The binder covers a largely nonpolar patch on a kinase from Pseudomonadota, where two helices present proline, tyrosine, alanine and valine side chains. Glutamate-bearing loops and an arginine form a charged rim around it.

Target sequence: MLMVLGGLPGTGKTTIARELAARFPCAYLRIDTIEQALIRSAALEEVGPAGYAVACELARSNLALGMSVIADCVNPLPVTREAWRAVAASTSSGLLELEIVCSDPVEHRRRVESRKADISGHVPPTWEAVARHEYEAWTTSRLVIDSAVVSASEAATLILDRPRSQAAGE

Starting sequence of the 80-residue minibinder: GEFRARIYPFEPDESGSRAERKRRFEEVLKQARKERRKLWREYFKLLRNGEPARELQEEYREFHKHFRAFEERYYREFEQ

In silico complex, binder last:
């Protein structure tokens, strides 16, 4: 099973992803971590699509071994969403696409501005950077989780208790 | 390819009112974001086919350097 948790910074996707990862065996792939490692090791200022490329290949390898994968990323563009779908298809894996939102803009801003760095060398974005972040509206099915309404623990329960007949595009 | 020829599209006409200049800058940003998505799409296509992406990665780095500089200019000049 590939679960892709998308959403803008400060929506709570990493907290939810960690709650999910604590509840079953999986590989947890955080694209921010991969990108910081690439930036630091190669003295780059930016990595373009390379962080997603590395994450997709790691996900493919783990899925081929029968390990579930949680991907934690903004997932802002049709091309990144298509890349994850290709990974699931190439491994004949189930796919759950999630969009984590925070529908309370005051709380979203507060979360962004109060964040502390949890990746060495990574500076969390300012609110202005988050508000200006390129993020295309979804035109395909996904599970929307509103972190202004549910806690991370509740979100993980909702995700894991989903009826199987409603999985994968229903 | 066409990417190298388009580095200079980050130089909109700066004449006219502030509103006219802002609109031209916004159109450049719109086109630049579209070009970035094309480059990303091609990158993932090469990766899927097991083909090397070194030349495309170099083109992307040059494109992104100019795009970031222009985007920073736009926000500095038109978004306070």
């Amino acid at each position: 099973m590939l679960m892709v948790l998308g959403g803008l910074p400060g929506t709570g996707k990493t907290t939810i992803a960690r709650e999910l990862a604590a509840r079953f065996p999986c590989a947890y792939l955080r694209i921010d971590t991969i990108e910081q490692a690439l930036i630091r090791s190669a003295a780059l200022e930016e990595v373009g699509p390379a962080g997603y490329a590395v994450a997709c290949e790691l996900a493919r390898s783990n899925l081929a071994l029968g390990m579930s994968v949680i991907a934690d990323c903004v997932n802002p563009l049709p091309v990144t969403r298509e890349a994850w779908r290709a990974v699931a298809a190439s491994t004949s894996s189930g796919l759950l696409e999630l969009e984590i939102v925070c529908s309370d803009p005051v709380e979203h801003r507060r979360r962004v501005e109060s964040r502390k760095a949890d990746i060495s060398g990574h500076v969390p974005p300012t609110w202005e950077a988050v508000a200006r972040h390129e993020y295309e509206a979804w035109t395909t099915s996904r599970l929307v989780i509103d972190s202004a309404v549910v806690s991370a623990s509740e979100a993980a329960t909702l995700i894991l208790d989903r009826p199987r007949s409603q999985a994968a595009g229903e | 390819g066409e990417f190298r020829a388009r580095i200079y599209p980050f130089e909109p006409d700066e004449s006219g009112s502030r509103a006219e200049r802002k609109r031209r800058f916004e159109e450049v940003l719109k086109q630049a974001r579209k070009e970035r998505r094309k480059l990303w799409r091609e990158y993932f296509k090469l990766l899927r086919n097991g083909e090397p992406a070194r030349e495309l990665q170099e083109e992307y780095r040059e494109f992104h350097k100019h795009f970031r500089a222009f985007e920073e200019r736009y926000y500095r000049e038109f978004e306070q």

Binder helix 2 lays W40, Y43, F44 and L47 across the patch, which includes target P49, Y52, A53 and V79. Binder R36 and R37 form salt bridges at the rim, and helix 3 reaches target E46 and R132. All structures and binding changes described here are computational predictions, not experimental observations. Each step applies substitutions to the template, the best design so far, and is judged against it.

## Step 1: Y75F

Y75F is predicted to be neutral, and the starting design remains the template. Either ring at this helix 3 position rests against target R132, so the tyrosine hydroxyl appears to add little.

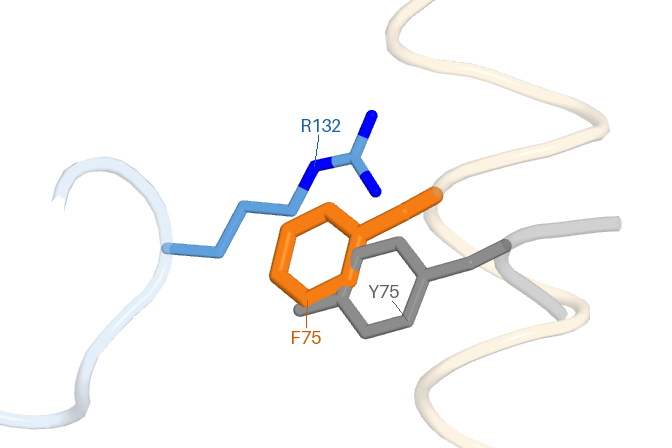
Y75F beside target R132, with the old side chain in gray, the new one in orange and the target in blue. The close-ups each come from a single predicted structure, whose polar contacts are dashed; the description keeps to bonds found in a majority of the models.

## Step 2: R33K

R33K is expected neither to help nor to hurt and is not kept. The arginine, on helix 2, lies against target E134, whereas the shorter lysine hardly reaches it. That contact seems dispensable.

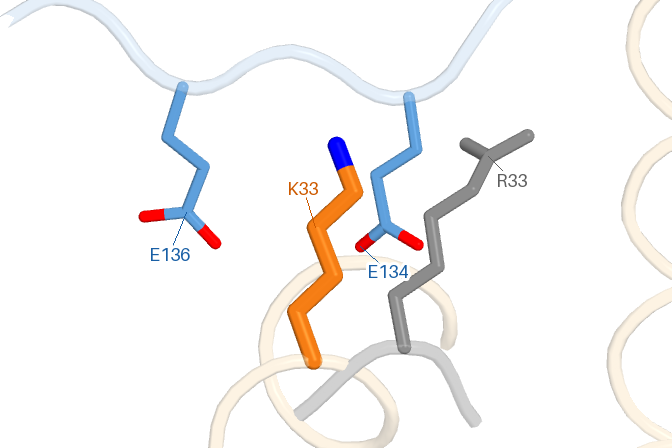
R33K with target E134 and E136.

## Step 3: Y43E + H64S

Y43E + H64S comes out far ahead in the prediction and becomes the template. On helix 2, glutamate retains the tyrosine's contact with target P49. On helix 3, serine hydrogen-bonds to target E46, which histidine only leaned against.

Elsewhere, binder L47 gains contact with target P49, binder R48 meets target A83, and binder Y60 hydrogen-bonds to target E46, while binder R33 leaves target E134. Removing bulky rings may let the helices settle more closely, but neither substitution can be credited alone.

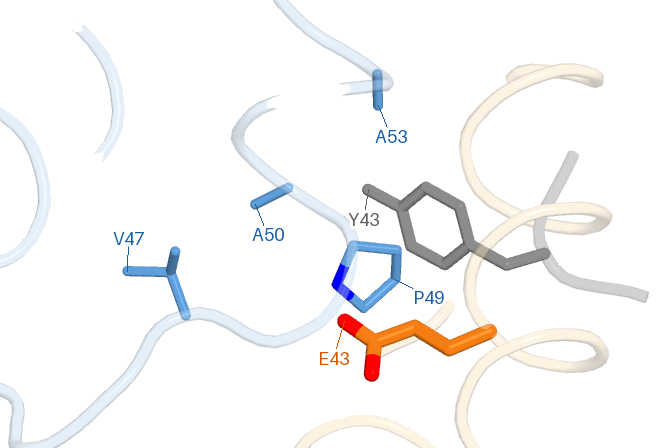
Y43E with target V47, P49, A50 and A53.

## Step 4: Y75F

On the new template, Y75F again makes no appreciable predicted difference and is left out. Phenylalanine preserves the contact with target R132, as it does in step 1.

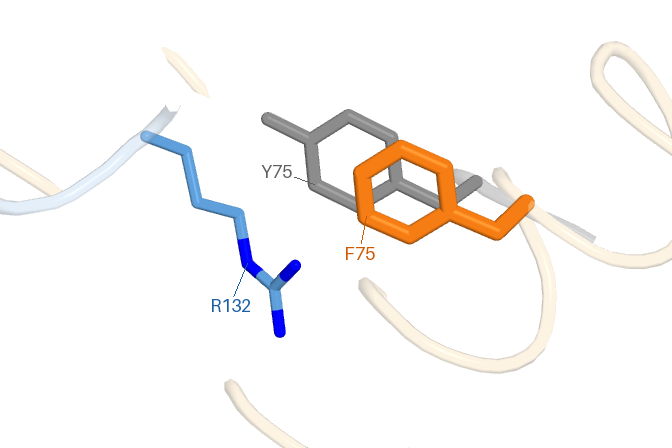
Y75F next to target R132.

## Step 5: R61E + Y75E

The helix 3 pair R61E + Y75E is predicted to be neutral, so the template stands. Binder residue 61 goes from resting on target L44 to grazing L44, E45 and E46, and residue 75 lets go of target R132. Binder Y60 and S64 lose their hydrogen bonds to target E46, although the serine stays in contact. These rim interactions appear expendable here.

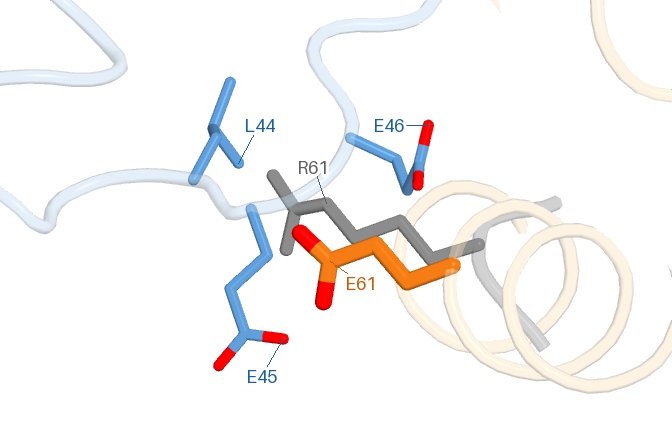
R61E with target L44, E45 and E46.

## Step 6: E43M + Y75F

E43M + Y75F is expected to hurt and is discarded. The new side chains still touch target P49 and R132, respectively, but binder S64 loses its hydrogen bond to target E46. Because Y75F alone is neutral, E43M is the likely cause. The contacts do not explain why, since the same bond disappears without penalty in step 5.

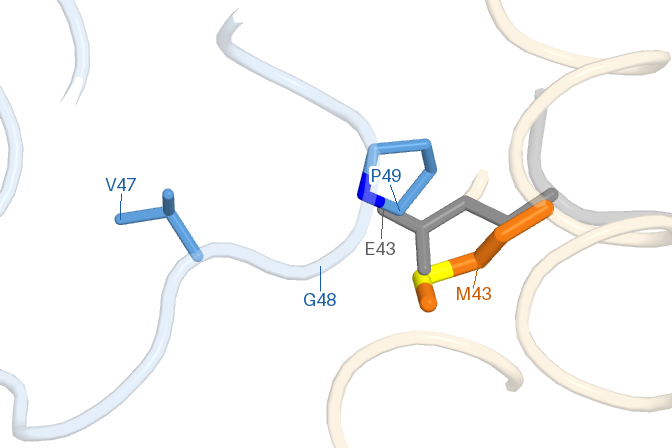
E43M with target V47, G48 and P49.

## Step 7: R48M + Y75H

R48M + Y75H comes out level in the prediction and is not adopted. On helix 2, methionine trades the arginine's contact with target A83 for target A53 and C56, plausibly an even exchange of nonpolar packing. Histidine at binder position 75 has no lasting hold on target R132.

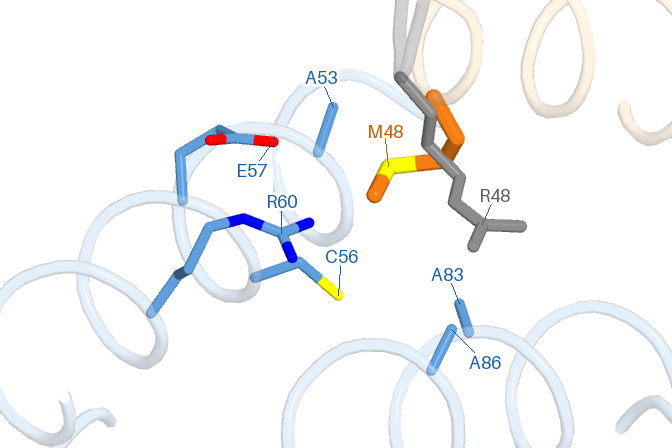
R48M with target A53, C56, E57, R60, A83 and A86.

## Step 8: R48N + R61K

R48N + R61K is predicted to be deleterious, leaving the template unchanged. Asparagine gives up target A83 and only skims target C56, E57 and R60, while lysine leaves target L44 and brushes target E45 and E46. Binder Y60 and S64 lose their hydrogen bonds to target E46, though S64 still touches it, and binder R68 loses its salt bridge to target E45. Shortening both side chains may loosen too much of the periphery at once.

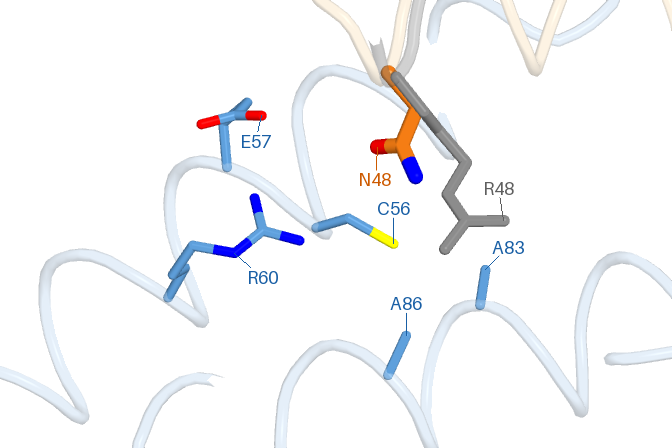
R48N with target C56, E57, R60, A83 and A86.

## Step 9: F44Q + R48K

With F44Q + R48K, the design comes out far behind in the prediction and is dropped. In the template, binder F44 nestles among target P49, Y52, A53, V79 and A83, and binder R48 also touches A83. The variant cannot be placed reliably, so its contacts are unknown. A polar amide probably suits this hydrophobic site poorly, although the substitutions are not separated.

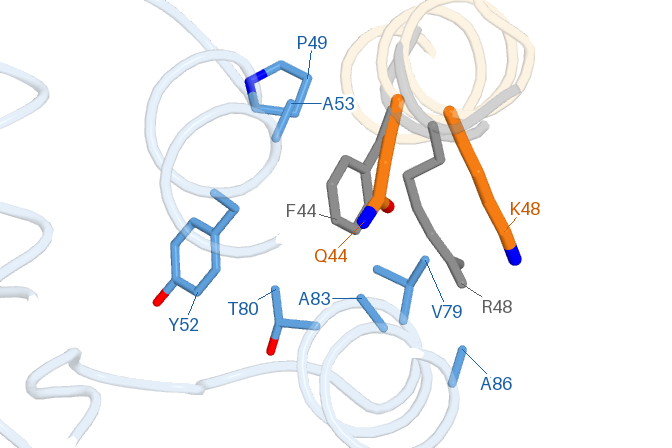
F44Q + R48K with target P49, Y52, A53, V79, T80, A83 and A86.

## Step 10: F44L

F44L is expected to hurt and is not retained. Leucine touches target P49, V79 and T80 but misses Y52, A53 and A83, and the hydrogen bond from binder S64 to target E46 is lost. Hydrophobic character alone seems insufficient without the reach and flat shape of the phenyl ring.

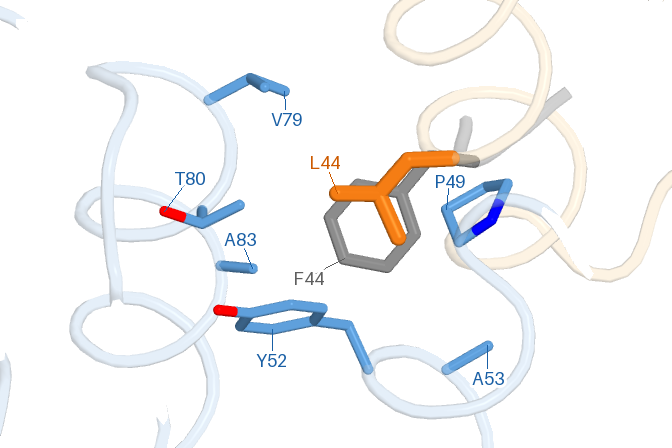
F44L with target P49, Y52, A53, V79, T80 and A83.

## Step 11: W40F

W40F is predicted to be beneficial and joins Y43E + H64S in the template. Phenylalanine keeps the tryptophan's contacts with target G48, P49, L77, V79 and T80, giving up Y52, and binder S64 no longer hydrogen-bonds to target E46. No new contact accounts for the gain, though the smaller ring may fit this nonpolar surface with less crowding.

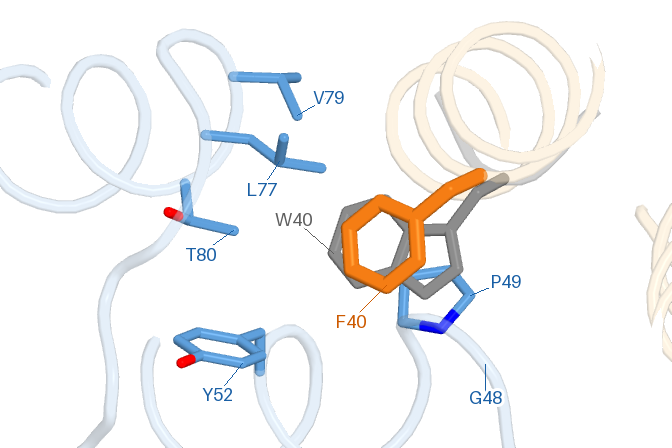
W40F with target G48, P49, Y52, L77, V79 and T80.

## Step 12: R41E

The charge reversal R41E, on helix 2, is predicted to be neutral and is not carried forward. Both side chains lie against target V79, presumably through their aliphatic portions, for which the terminal charge matters little.

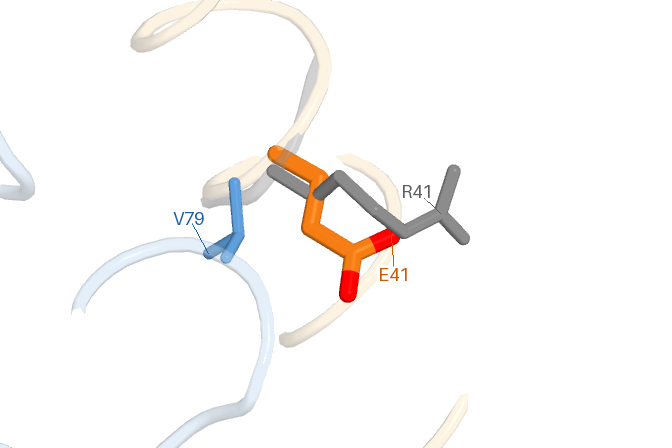
R41E beside target V79.

## Step 13: E72D

E72D comes out even with the template in the prediction, so glutamate stays. This helix 3 residue forms a salt bridge with target R132 in both forms, suggesting that the flexible arginine accommodates a shorter acid.

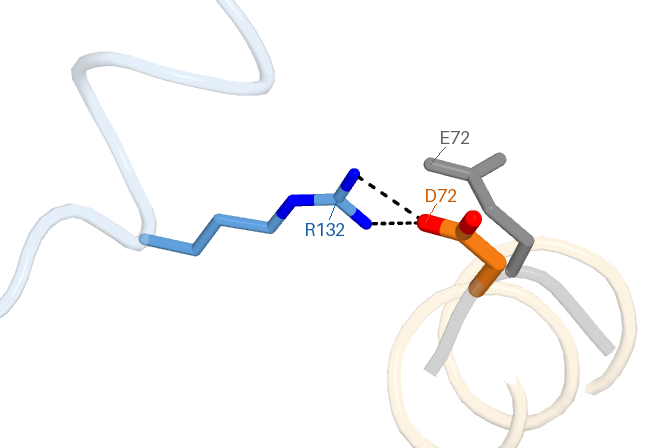
E72D beside target R132.

## Step 14: I7L + R41E

Little change is expected from I7L + R41E, and neither substitution is kept. Binder residue 7, on helix 1, has no persistent target contact in either form, and residue 41 stays against target V79. Binder S64 regains its hydrogen bond to target E46 without evident benefit.

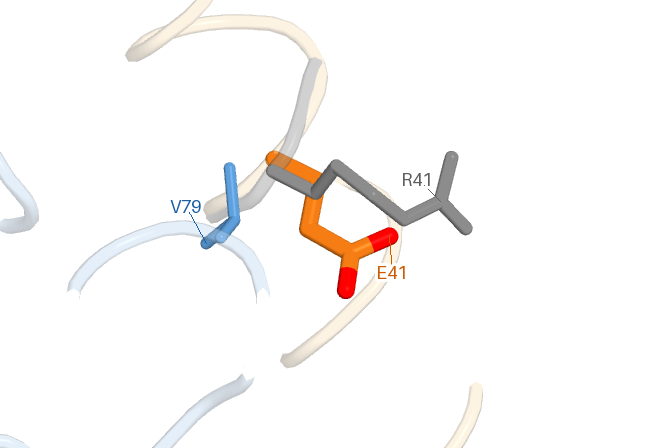
R41E next to target V79.

## Step 15: F40Y + F44R

F40Y + F44R is predicted to be strongly deleterious and is rejected. The template's phenylalanines together cover the patch from target G48 and L77 to A53 and A83, whereas the variant yields no dependable binding arrangement. Burying a charge at binder position 44 is a plausible cause, but the added hydroxyl at position 40 could also contribute.

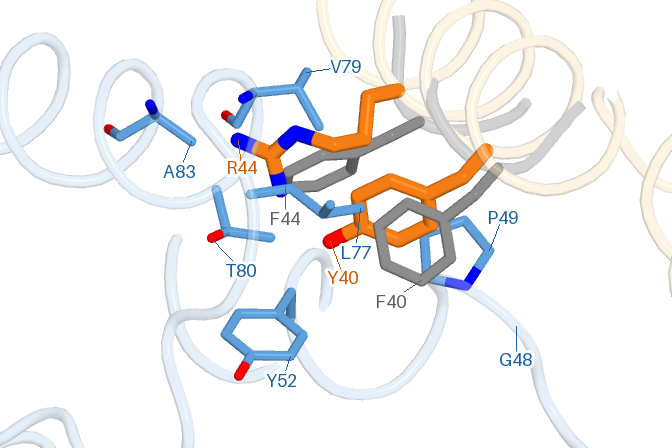
F40Y + F44R superimposed on the template's pose, with target G48, P49, Y52, L77, V79, T80 and A83.

## Step 16: F40E

F40E is expected to hurt severely, and phenylalanine is retained. Glutamate only grazes target P49 and L77 and loses G48, V79 and T80. The disruption spreads: binder R36 loses a salt bridge to target E46, and binder F44 and L47 part from target T80 and P49, respectively. A carboxylate, costly to remove from water, probably cannot replace a ring on this surface.

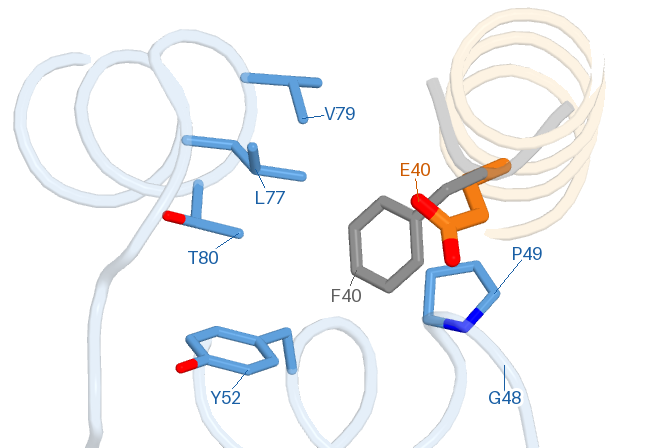
F40E with target G48, P49, Y52, L77, V79 and T80.

## Step 17: F44W + L47M

F44W + L47M comes out far behind in the prediction and is set aside. Tryptophan keeps the phenylalanine's partners except target T80, while methionine contacts target A50 in place of P49 and A53. Binder R48 leaves target A83 and binder Y60 loses its hydrogen bond to target E46. A new salt bridge from binder E71 to target R132 and contact between binder S64 and target E46 do not compensate. The larger ring may displace helix 2, but its effect is not isolated from that of L47M.

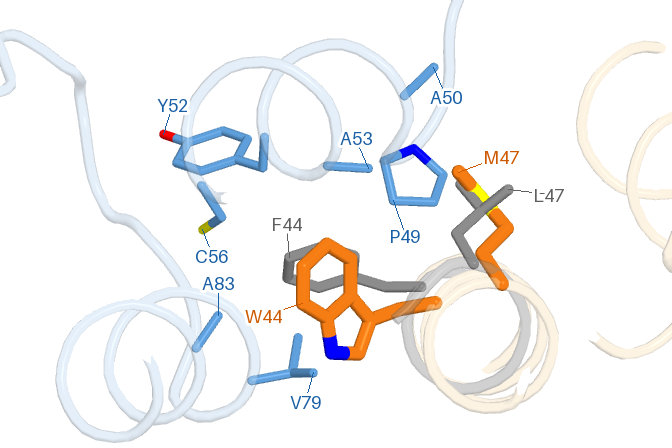
F44W + L47M with target P49, A50, Y52, A53, C56, V79 and A83.

## Step 18: I7L

On its own, I7L is predicted to be neutral, and the template is unchanged. Neither isomer engages the target steadily from helix 1, consistent with step 14.

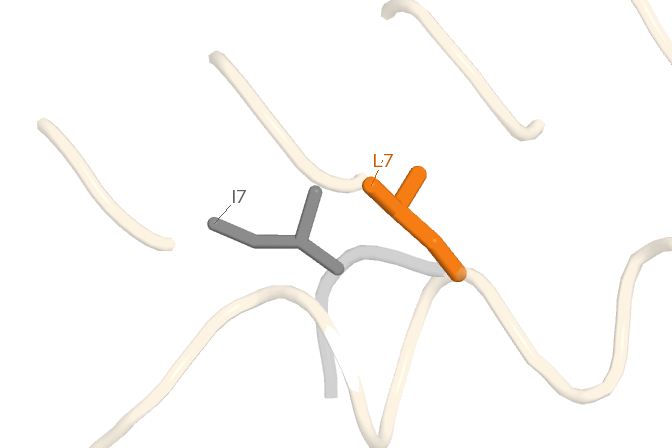
I7L, with the template superimposed on the variant's pose and no target residue near enough to draw.

## The resulting design

The best design overall carries W40F + Y43E + H64S. It comes out far ahead of the starting design in the prediction, with a confidently modelled interface.

Final sequence: GEFRARIYPFEPDESGSRAERKRRFEEVLKQARKERRKLFREEFKLLRNGEPARELQEEYREFSKHFRAFEERYYREFEQ

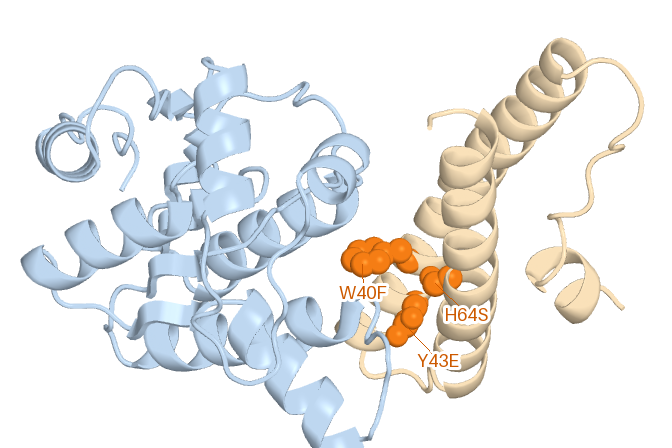
The whole final complex, with the target in pale blue, the binder in pale orange and the side chains changed by W40F + Y43E + H64S as orange spheres.

The predictions favor a hydrophobic center built on phenylalanines at binder positions 40 and 44. Both contact target P49, V79 and T80, with F40 extending to target G48 and L77, and F44 to target Y52, A53 and A83. Binder L47 adjoins them on target P49 and A53. Beside this center, the smaller polar pair of E43 and S64 is favored over the original rings, although the serine's hydrogen bond appears unnecessary.

At the rim, binder R36, R37 and R68 pair with target glutamates, binder Y60 hydrogen-bonds to target E46, and either acid at binder position 72 pairs with target R132. Binder positions 7, 33, 41 and 75 appear tolerant, with no predicted gain from the alternatives tried.

The predictions disfavor glutamate at binder position 40, where tryptophan is also inferior to phenylalanine, as well as leucine at 44 and probably methionine at 43. On the evidence of paired substitutions only, they also argue against shortening binder R48 and R61 together, and against polar, charged or bulkier replacements for F44.